Sequence changes in an antibody Fv against a bacterial protein

The target is a bacterial gamma-butyrobetaine hydroxylase-like N-terminal domain-containing protein.

Target sequence: MDHFPTKISANRTNRILTIEWDDGHVSQYPFGLLRAACPCASCRGGHEYMRSEPDEEVFEVNLPESPATRMKKLEAVGSYAITIEWEDGHHFGIFNWHYLRKLCPCEICRPSK

Starting Fv, with heavy and light chains each numbered sequentially: VH: QITLKESGPTLVKPTQTLTLTCTVSGFDFTIFELNWIRQPPGKALEWLGVIIVPWLESYNAAFMSRLTITKDNSKNQVVLTMNNMDPVDTATYYCARSSRGSRDDYLDYWGQGTLVTVSS VL: DIQMTQSPSSLSASVGDRVTITCKASQDISNYLAWYQQKPGKAPKLLIYDASTRHTGVPDRFSGSGYGTDFTFTISSLQPEDIATYFCQQYYTDDYTFGQGTKLEIK

All structures and substitution effects here come from computational prediction, not from measurement.

Step 1. What happens with heavy Leu56 to Tyr in CDR-H2, together with light Tyr92 to Gln in CDR-L3? The template, meaning the best design so far, is the starting Fv, whose placement on the target is too uncertain to assign contacts. Result: The pair is predicted to be deleterious and is dropped. The variant has no reliable placement either, and the two effects cannot be separated.

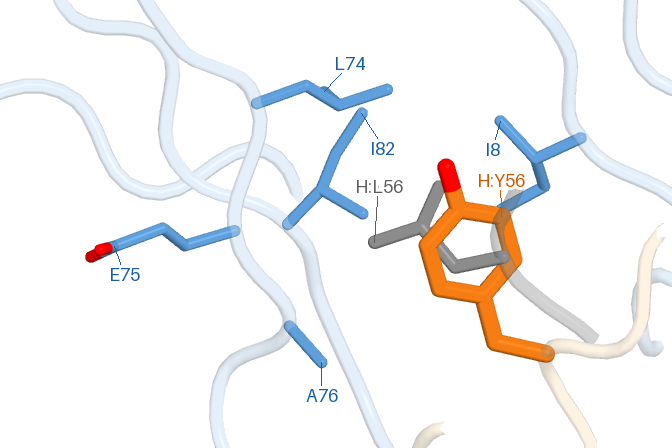
Heavy Leu56 to Tyr, with the old side chain in gray, the new one in orange, and target Ile8, Leu74, Glu75, Ala76 and Ile82 in blue. The close-ups each come from a single predicted structure, whose polar contacts are dashed; some don't hold up in repeat predictions, and the text doesn't count them.

Step 2. What does heavy Leu56 to Phe do alone? An aromatic ring replaces a branched aliphatic side chain whose contacts are unknown. Result: Predicted affinity falls, so leucine stays. The binding geometry remains unresolved and offers no explanation.

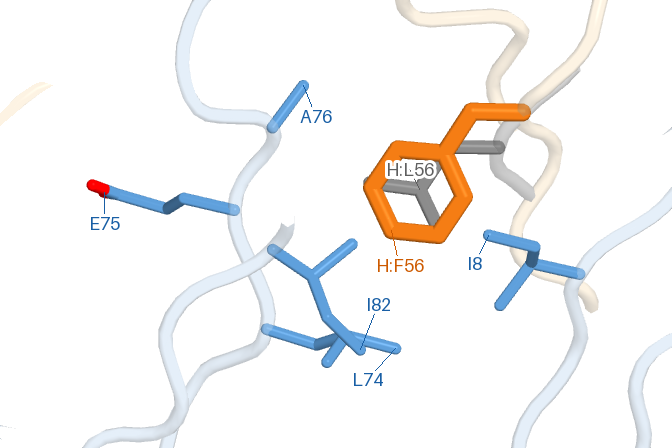
Heavy Leu56 to Phe, with target Ile8, Leu74, Glu75, Ala76 and Ile82.

Step 3. How does the template respond to heavy Trp55 to Ile in CDR-H2 plus heavy Gly101 to Glu in CDR-H3? Neither old residue has known partners. One substitution removes a large ring system, and the other puts a charge at a flexible position. Result: The predicted effect is negative, and neither is kept. Without a trustworthy complex, the cause stays open.

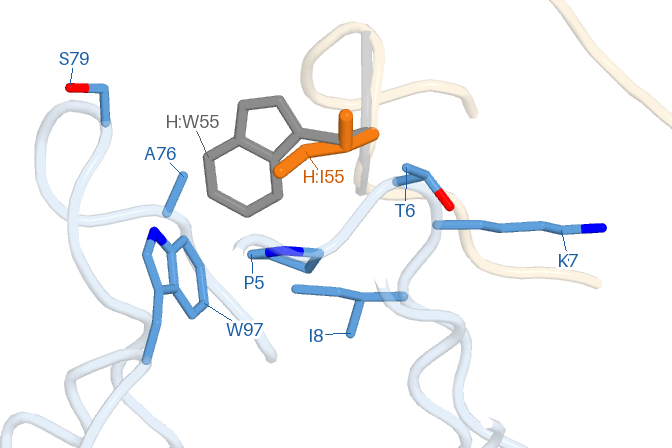
Heavy Trp55 to Ile, with target Pro5, Thr6, Lys7, Ile8, Ala76, Ser79 and Trp97.

Step 4. What about light Gln27 to Arg in CDR-L1 with light Asp94 to Val in CDR-L3? Both make the light chain more positive, at positions whose contacts are undefined. Result: This variant is predicted to bind more weakly and is set aside. The charge shift may be unfavorable, but there is no dependable structure to support that reading.

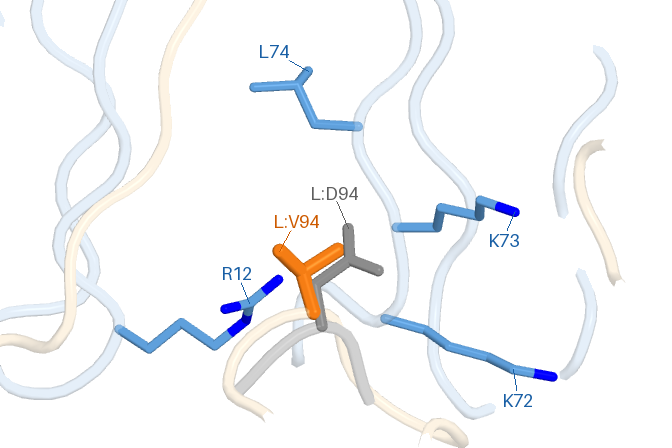
Light Asp94 to Val, with target Arg12, Lys72, Lys73 and Leu74.

Step 5. What follows from heavy Ser102 to Arg in CDR-H3 and light Thr93 to Asn in CDR-L3? Both replace small hydroxyl-bearing residues with no assigned contacts. Result: Predicted affinity rises sharply, and the variant becomes the template. The Fv now has a well-defined position. Heavy Arg102 lies against target Lys73 and Glu75 and forms salt bridges with target Glu75 and Glu85, while light Asn93 rests against target Lys72. Pairing a long, positive side chain with two acids plausibly helps anchor the complex, although neither substitution can be credited alone.

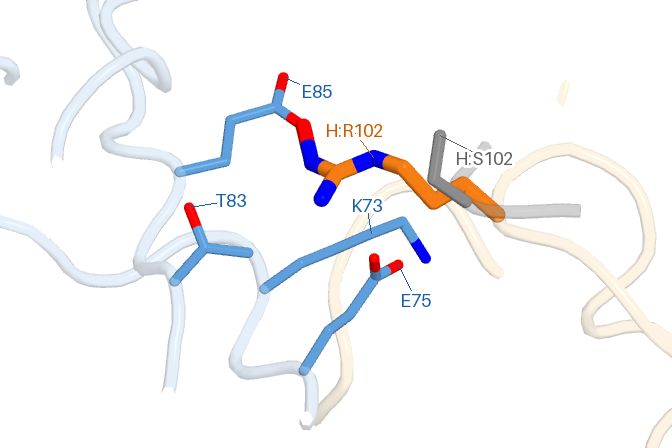
Heavy Ser102 to Arg, with target Lys73, Glu75, Thr83 and Glu85.

Step 6. What is the effect of light Tyr92 to Asp? The tyrosine sits against target Lys72. Result: The substitution is predicted to be beneficial and joins the template. Light Asp92 forms a salt bridge with that lysine. The charge pair seems to outweigh two possible costs: the aspartate is near target Glu87, also negative, and heavy Arg102 no longer lies against target Glu75.

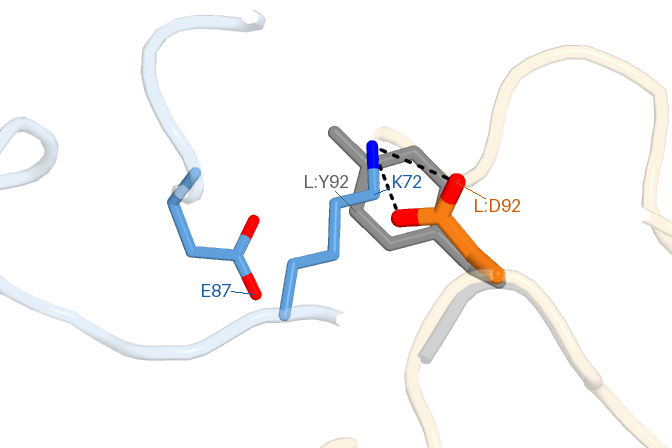
Light Tyr92 to Asp, with target Lys72 and Glu87.

Step 7. How does heavy Arg102 to Tyr fare? In the current template, the arginine makes a salt bridge with target Glu85. Result: Predicted affinity falls, and arginine is retained. Tyrosine hydrogen-bonds to the same glutamate, but a neutral hydroxyl is probably a poorer partner for this acidic patch than a positive charge.

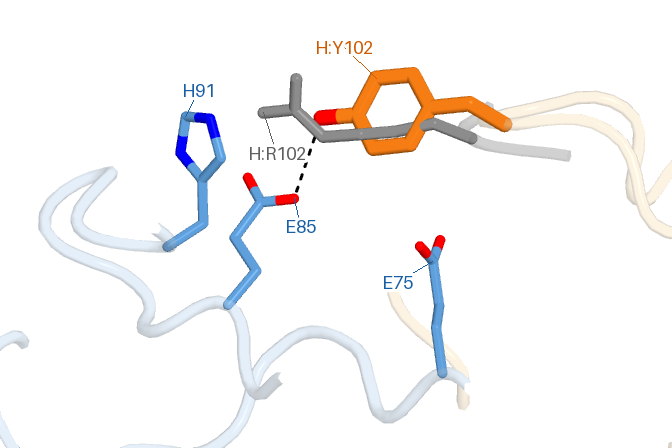
Heavy Arg102 to Tyr, with target Glu75, Glu85 and His91.

Step 8. What comes of heavy Ile52 to Leu in CDR-H2? The isoleucine only grazes target Leu74. Result: The predicted effect is negative, leaving the template unchanged. Leucine makes the same marginal contact, and heavy Arg102 settles back against target Glu75. These contacts do not account for the decline.

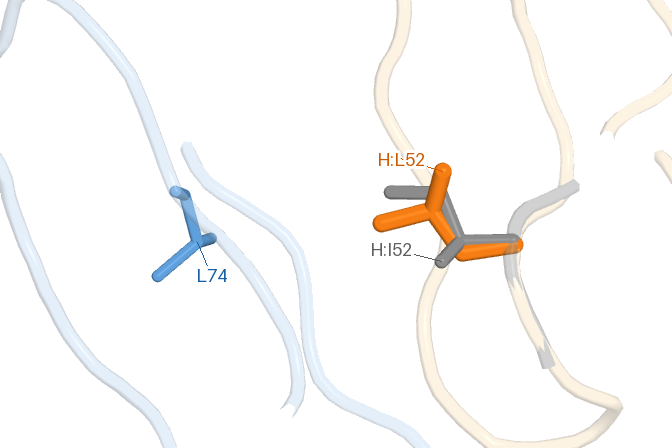
Heavy Ile52 to Leu, with target Leu74.

Step 9. What happens with light Asp94 to Tyr? The aspartate nestles against target Arg12 and Lys73, forming salt bridges with both. It also hydrogen-bonds to the backbone of target Leu74, and its own backbone bonds to that of target Lys72. Result: The variant is predicted to bind more weakly, so aspartate stays. Tyrosine still touches target Arg12 and Lys73 but makes none of those polar links. Elsewhere, light Asp95 gains a salt bridge with target Arg12, light Asn93 hydrogen-bonds to target Glu87, and heavy Leu56 reaches target Ile82. These gains apparently cannot replace a small acid seated among basic residues.

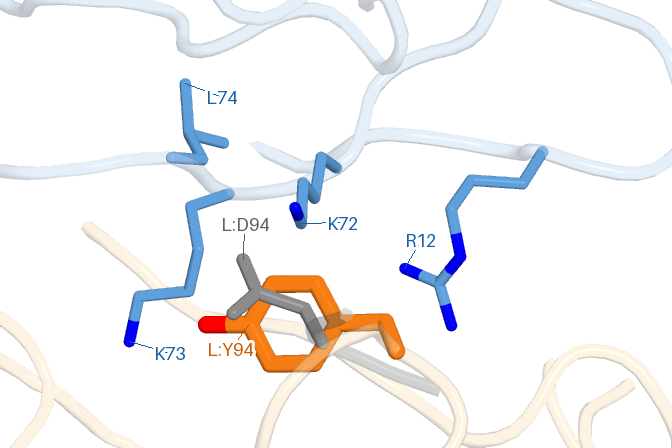
Light Asp94 to Tyr, with target Arg12, Lys72, Lys73 and Leu74.

Step 10. What does heavy Trp55 to Met do? The tryptophan fits against target Thr6, Ile8, Ala76, Ser79, Ile82 and Trp97, and shares a backbone-to-backbone hydrogen bond with target Ile8. Result: Predicted affinity falls steeply, and the template stands. Methionine keeps the backbone bond and touches target Pro5, Thr6 and Ile8, but loses the rest of the pocket. Heavy Val53 now meets target Ala76, and heavy Arg102 meets target Glu75. Even so, a slim, flexible chain probably cannot fill the space of the broad indole ring.

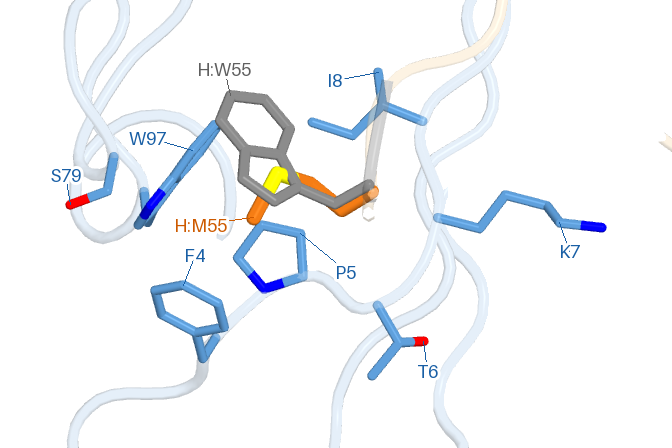
Heavy Trp55 to Met, with target Phe4, Pro5, Thr6, Lys7, Ile8, Ser79 and Trp97.

Step 11. What about heavy Trp55 to Phe? A smaller aromatic ring replaces the indole that reaches from target Thr6 and Ile8 to target Ile82 and Trp97. Result: The substitution is predicted to be deleterious and is not kept. Phenylalanine preserves the backbone bond and touches target Pro5, Thr6, Ile8, Ser79 and Trp97, but misses target Ala76 and Ile82. Filling more of the pocket may be why it costs less than methionine.

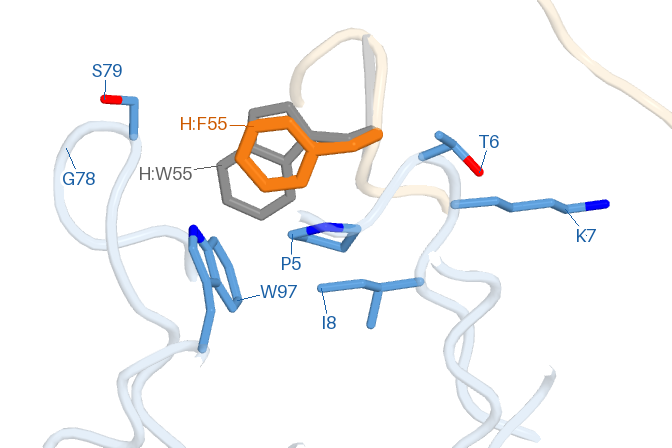
Heavy Trp55 to Phe, with target Pro5, Thr6, Lys7, Ile8, Gly78, Ser79 and Trp97.

Step 12. How does heavy Trp55 to Val compare with the template? The same pocket now receives a short, branched side chain. Result: The predicted effect is strongly negative, and tryptophan remains. Valine holds the backbone bond but touches only target Pro5, Thr6 and Ile8, and heavy Ser58 loses a hydrogen bond to target Arg12. Since methionine, phenylalanine and valine all keep the backbone bond, the advantage of tryptophan likely lies in its side chain's reach.

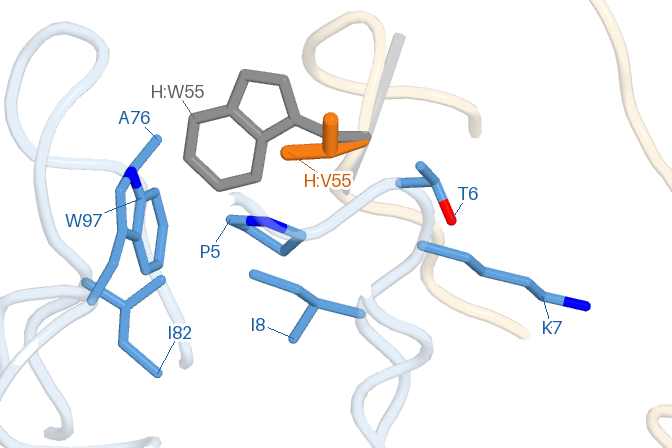
Heavy Trp55 to Val, with target Pro5, Thr6, Lys7, Ile8, Ala76, Ile82 and Trp97.

Step 13. What is the effect of heavy Leu56 to Val? In this template, the leucine lies against target Ile8, Leu74, Glu75 and Ala76. Result: The variant is predicted to bind far more weakly and is discarded. The Fv can no longer be placed reliably, so there are no new contacts to read. Valine may be too short for this patch. The larger phenylalanine also lost ground on the starting Fv in step 2, suggesting that shape matters as well as hydrophobicity.

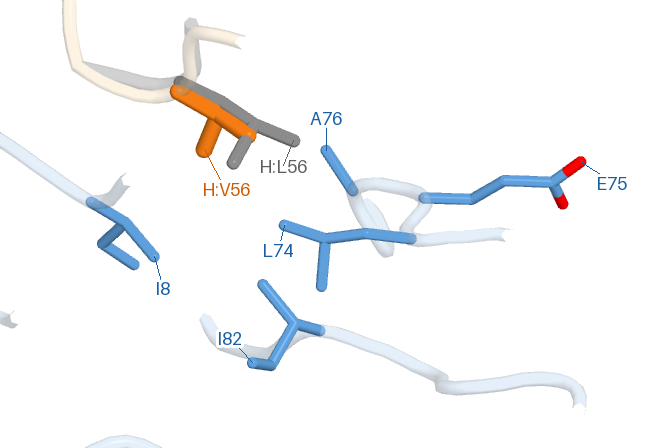
Heavy Leu56 to Val, with target Ile8, Leu74, Glu75, Ala76 and Ile82.

Step 14. What comes of heavy Leu107 to Phe in CDR-H3? The leucine has no consistent contact with the target. Result: Predicted affinity rises, and the substitution enters the template. Phenylalanine has no lasting target contact either, and the hydrogen bond from heavy Ser58 to target Arg12 disappears, so the contacts do not explain the gain. The ring might help support the loop from within the antibody.

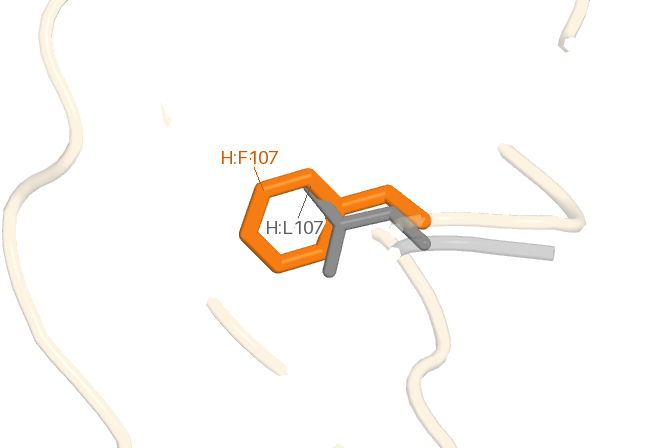
Heavy Leu107 to Phe, with no target residue near enough to be drawn.

Step 15. How does heavy Arg103 to Gln in CDR-H3 fare? The arginine forms a salt bridge with target Glu85 and leans on target Lys73, with its charge close to the positive charges of target Lys72 and Lys73. Result: The substitution is predicted to be deleterious, so arginine stays. Glutamine only brushes target Lys73 and Glu85. Losing the salt bridge and the close fit seems to cost more than relieving the repulsion saves.

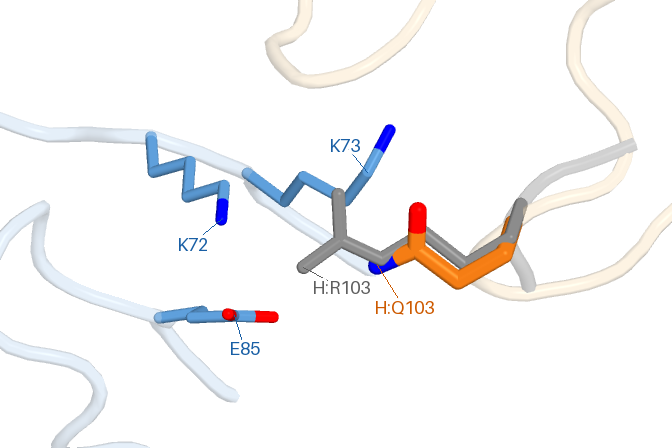
Heavy Arg103 to Gln, with target Lys72, Lys73 and Glu85.

Step 16. What follows from light Asp92 to Lys together with light Asp94 to Leu? The first aspartate pairs with target Lys72. The second pairs with target Arg12 and Lys73 and hydrogen-bonds to the target backbone. Result: Predicted affinity falls sharply, and neither substitution is kept. Those salt bridges vanish, leaving light Lys92 with a hydrogen bond from its backbone to target Lys72, and light Leu94 against target Arg12 and Lys72. Heavy Trp55 also loses target Thr6 and Ser79, and heavy Arg102 loses its bridge to target Glu85. New contacts from heavy Val53, Tyr59 and Asp105 to target Ala76, Arg12 and Lys73, respectively, do not compensate. Removing negative charge opposite a basic patch is the likely cause, though each substitution's share is unknown.

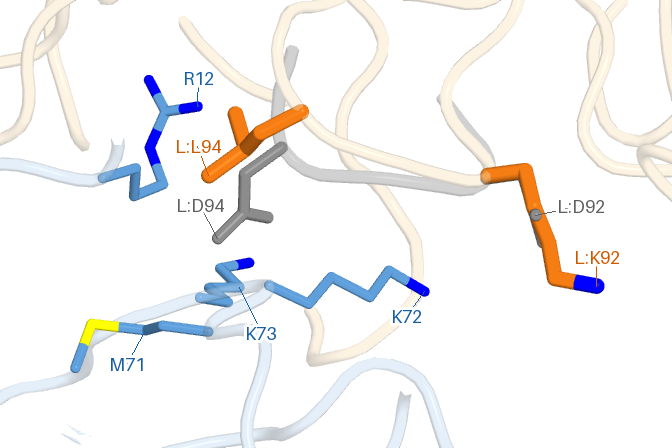
Light Asp94 to Leu and light Asp92 to Lys, with the old binder laid onto the new pose and target Arg12, Met71, Lys72 and Lys73 drawn.

The best design overall is the template from step 14. It carries heavy Ser102 to Arg, heavy Leu107 to Phe, light Tyr92 to Asp and light Thr93 to Asn. It is predicted to bind far more tightly than the starting Fv, with a confidently modelled interface.

Final sequence: VH: QITLKESGPTLVKPTQTLTLTCTVSGFDFTIFELNWIRQPPGKALEWLGVIIVPWLESYNAAFMSRLTITKDNSKNQVVLTMNNMDPVDTATYYCARSSRGRRDDYFDYWGQGTLVTVSS VL: DIQMTQSPSSLSASVGDRVTITCKASQDISNYLAWYQQKPGKAPKLLIYDASTRHTGVPDRFSGSGYGTDFTFTISSLQPEDIATYFCQQYDNDDYTFGQGTKLEIK

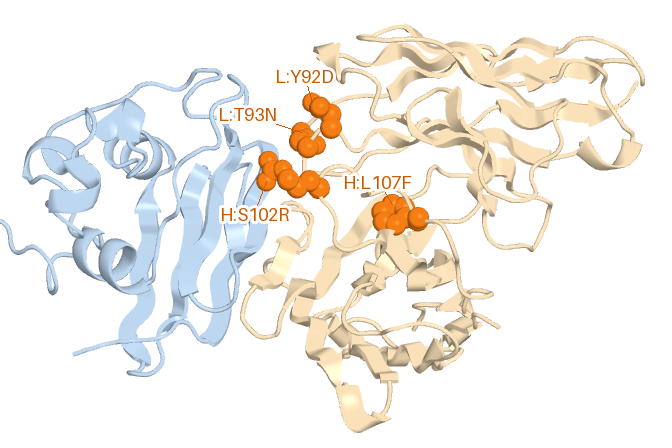
The whole final complex, with the target in pale blue, the binder in pale orange and the side chains that differ from the start as orange spheres.

Against this target, the predictions favor a hydrophobic anchor combined with matched charges. The anchor is in CDR-H2: a tryptophan at heavy 55 fills the pocket lined by target Ile8, Ala76, Ile82 and Trp97, and a leucine at heavy 56 covers the neighboring patch. In the final model, heavy Glu57 adds a salt bridge to target Lys7 and a backbone bond to target Ile8, and heavy framework Met64 touches target Ala10 and Asn11, though neither position is varied here.

For the charges, the predictions favor arginines at heavy 102 and 103 facing target Glu85, with the former also reaching target Glu75. They favor aspartates at light 92 and 94 facing target Arg12, Lys72 and Lys73. Light Asn93 and heavy Asp105 also meet this basic patch, but neither is tested alone. With little or no direct contact, isoleucine at heavy 52 and phenylalanine at heavy 107 are each preferred to leucine. The changes the predictions argue against are shrinking heavy Trp55, making heavy Leu56 shorter or aromatic, neutralizing heavy Arg102 or Arg103, and stripping the acids from light 92 and 94.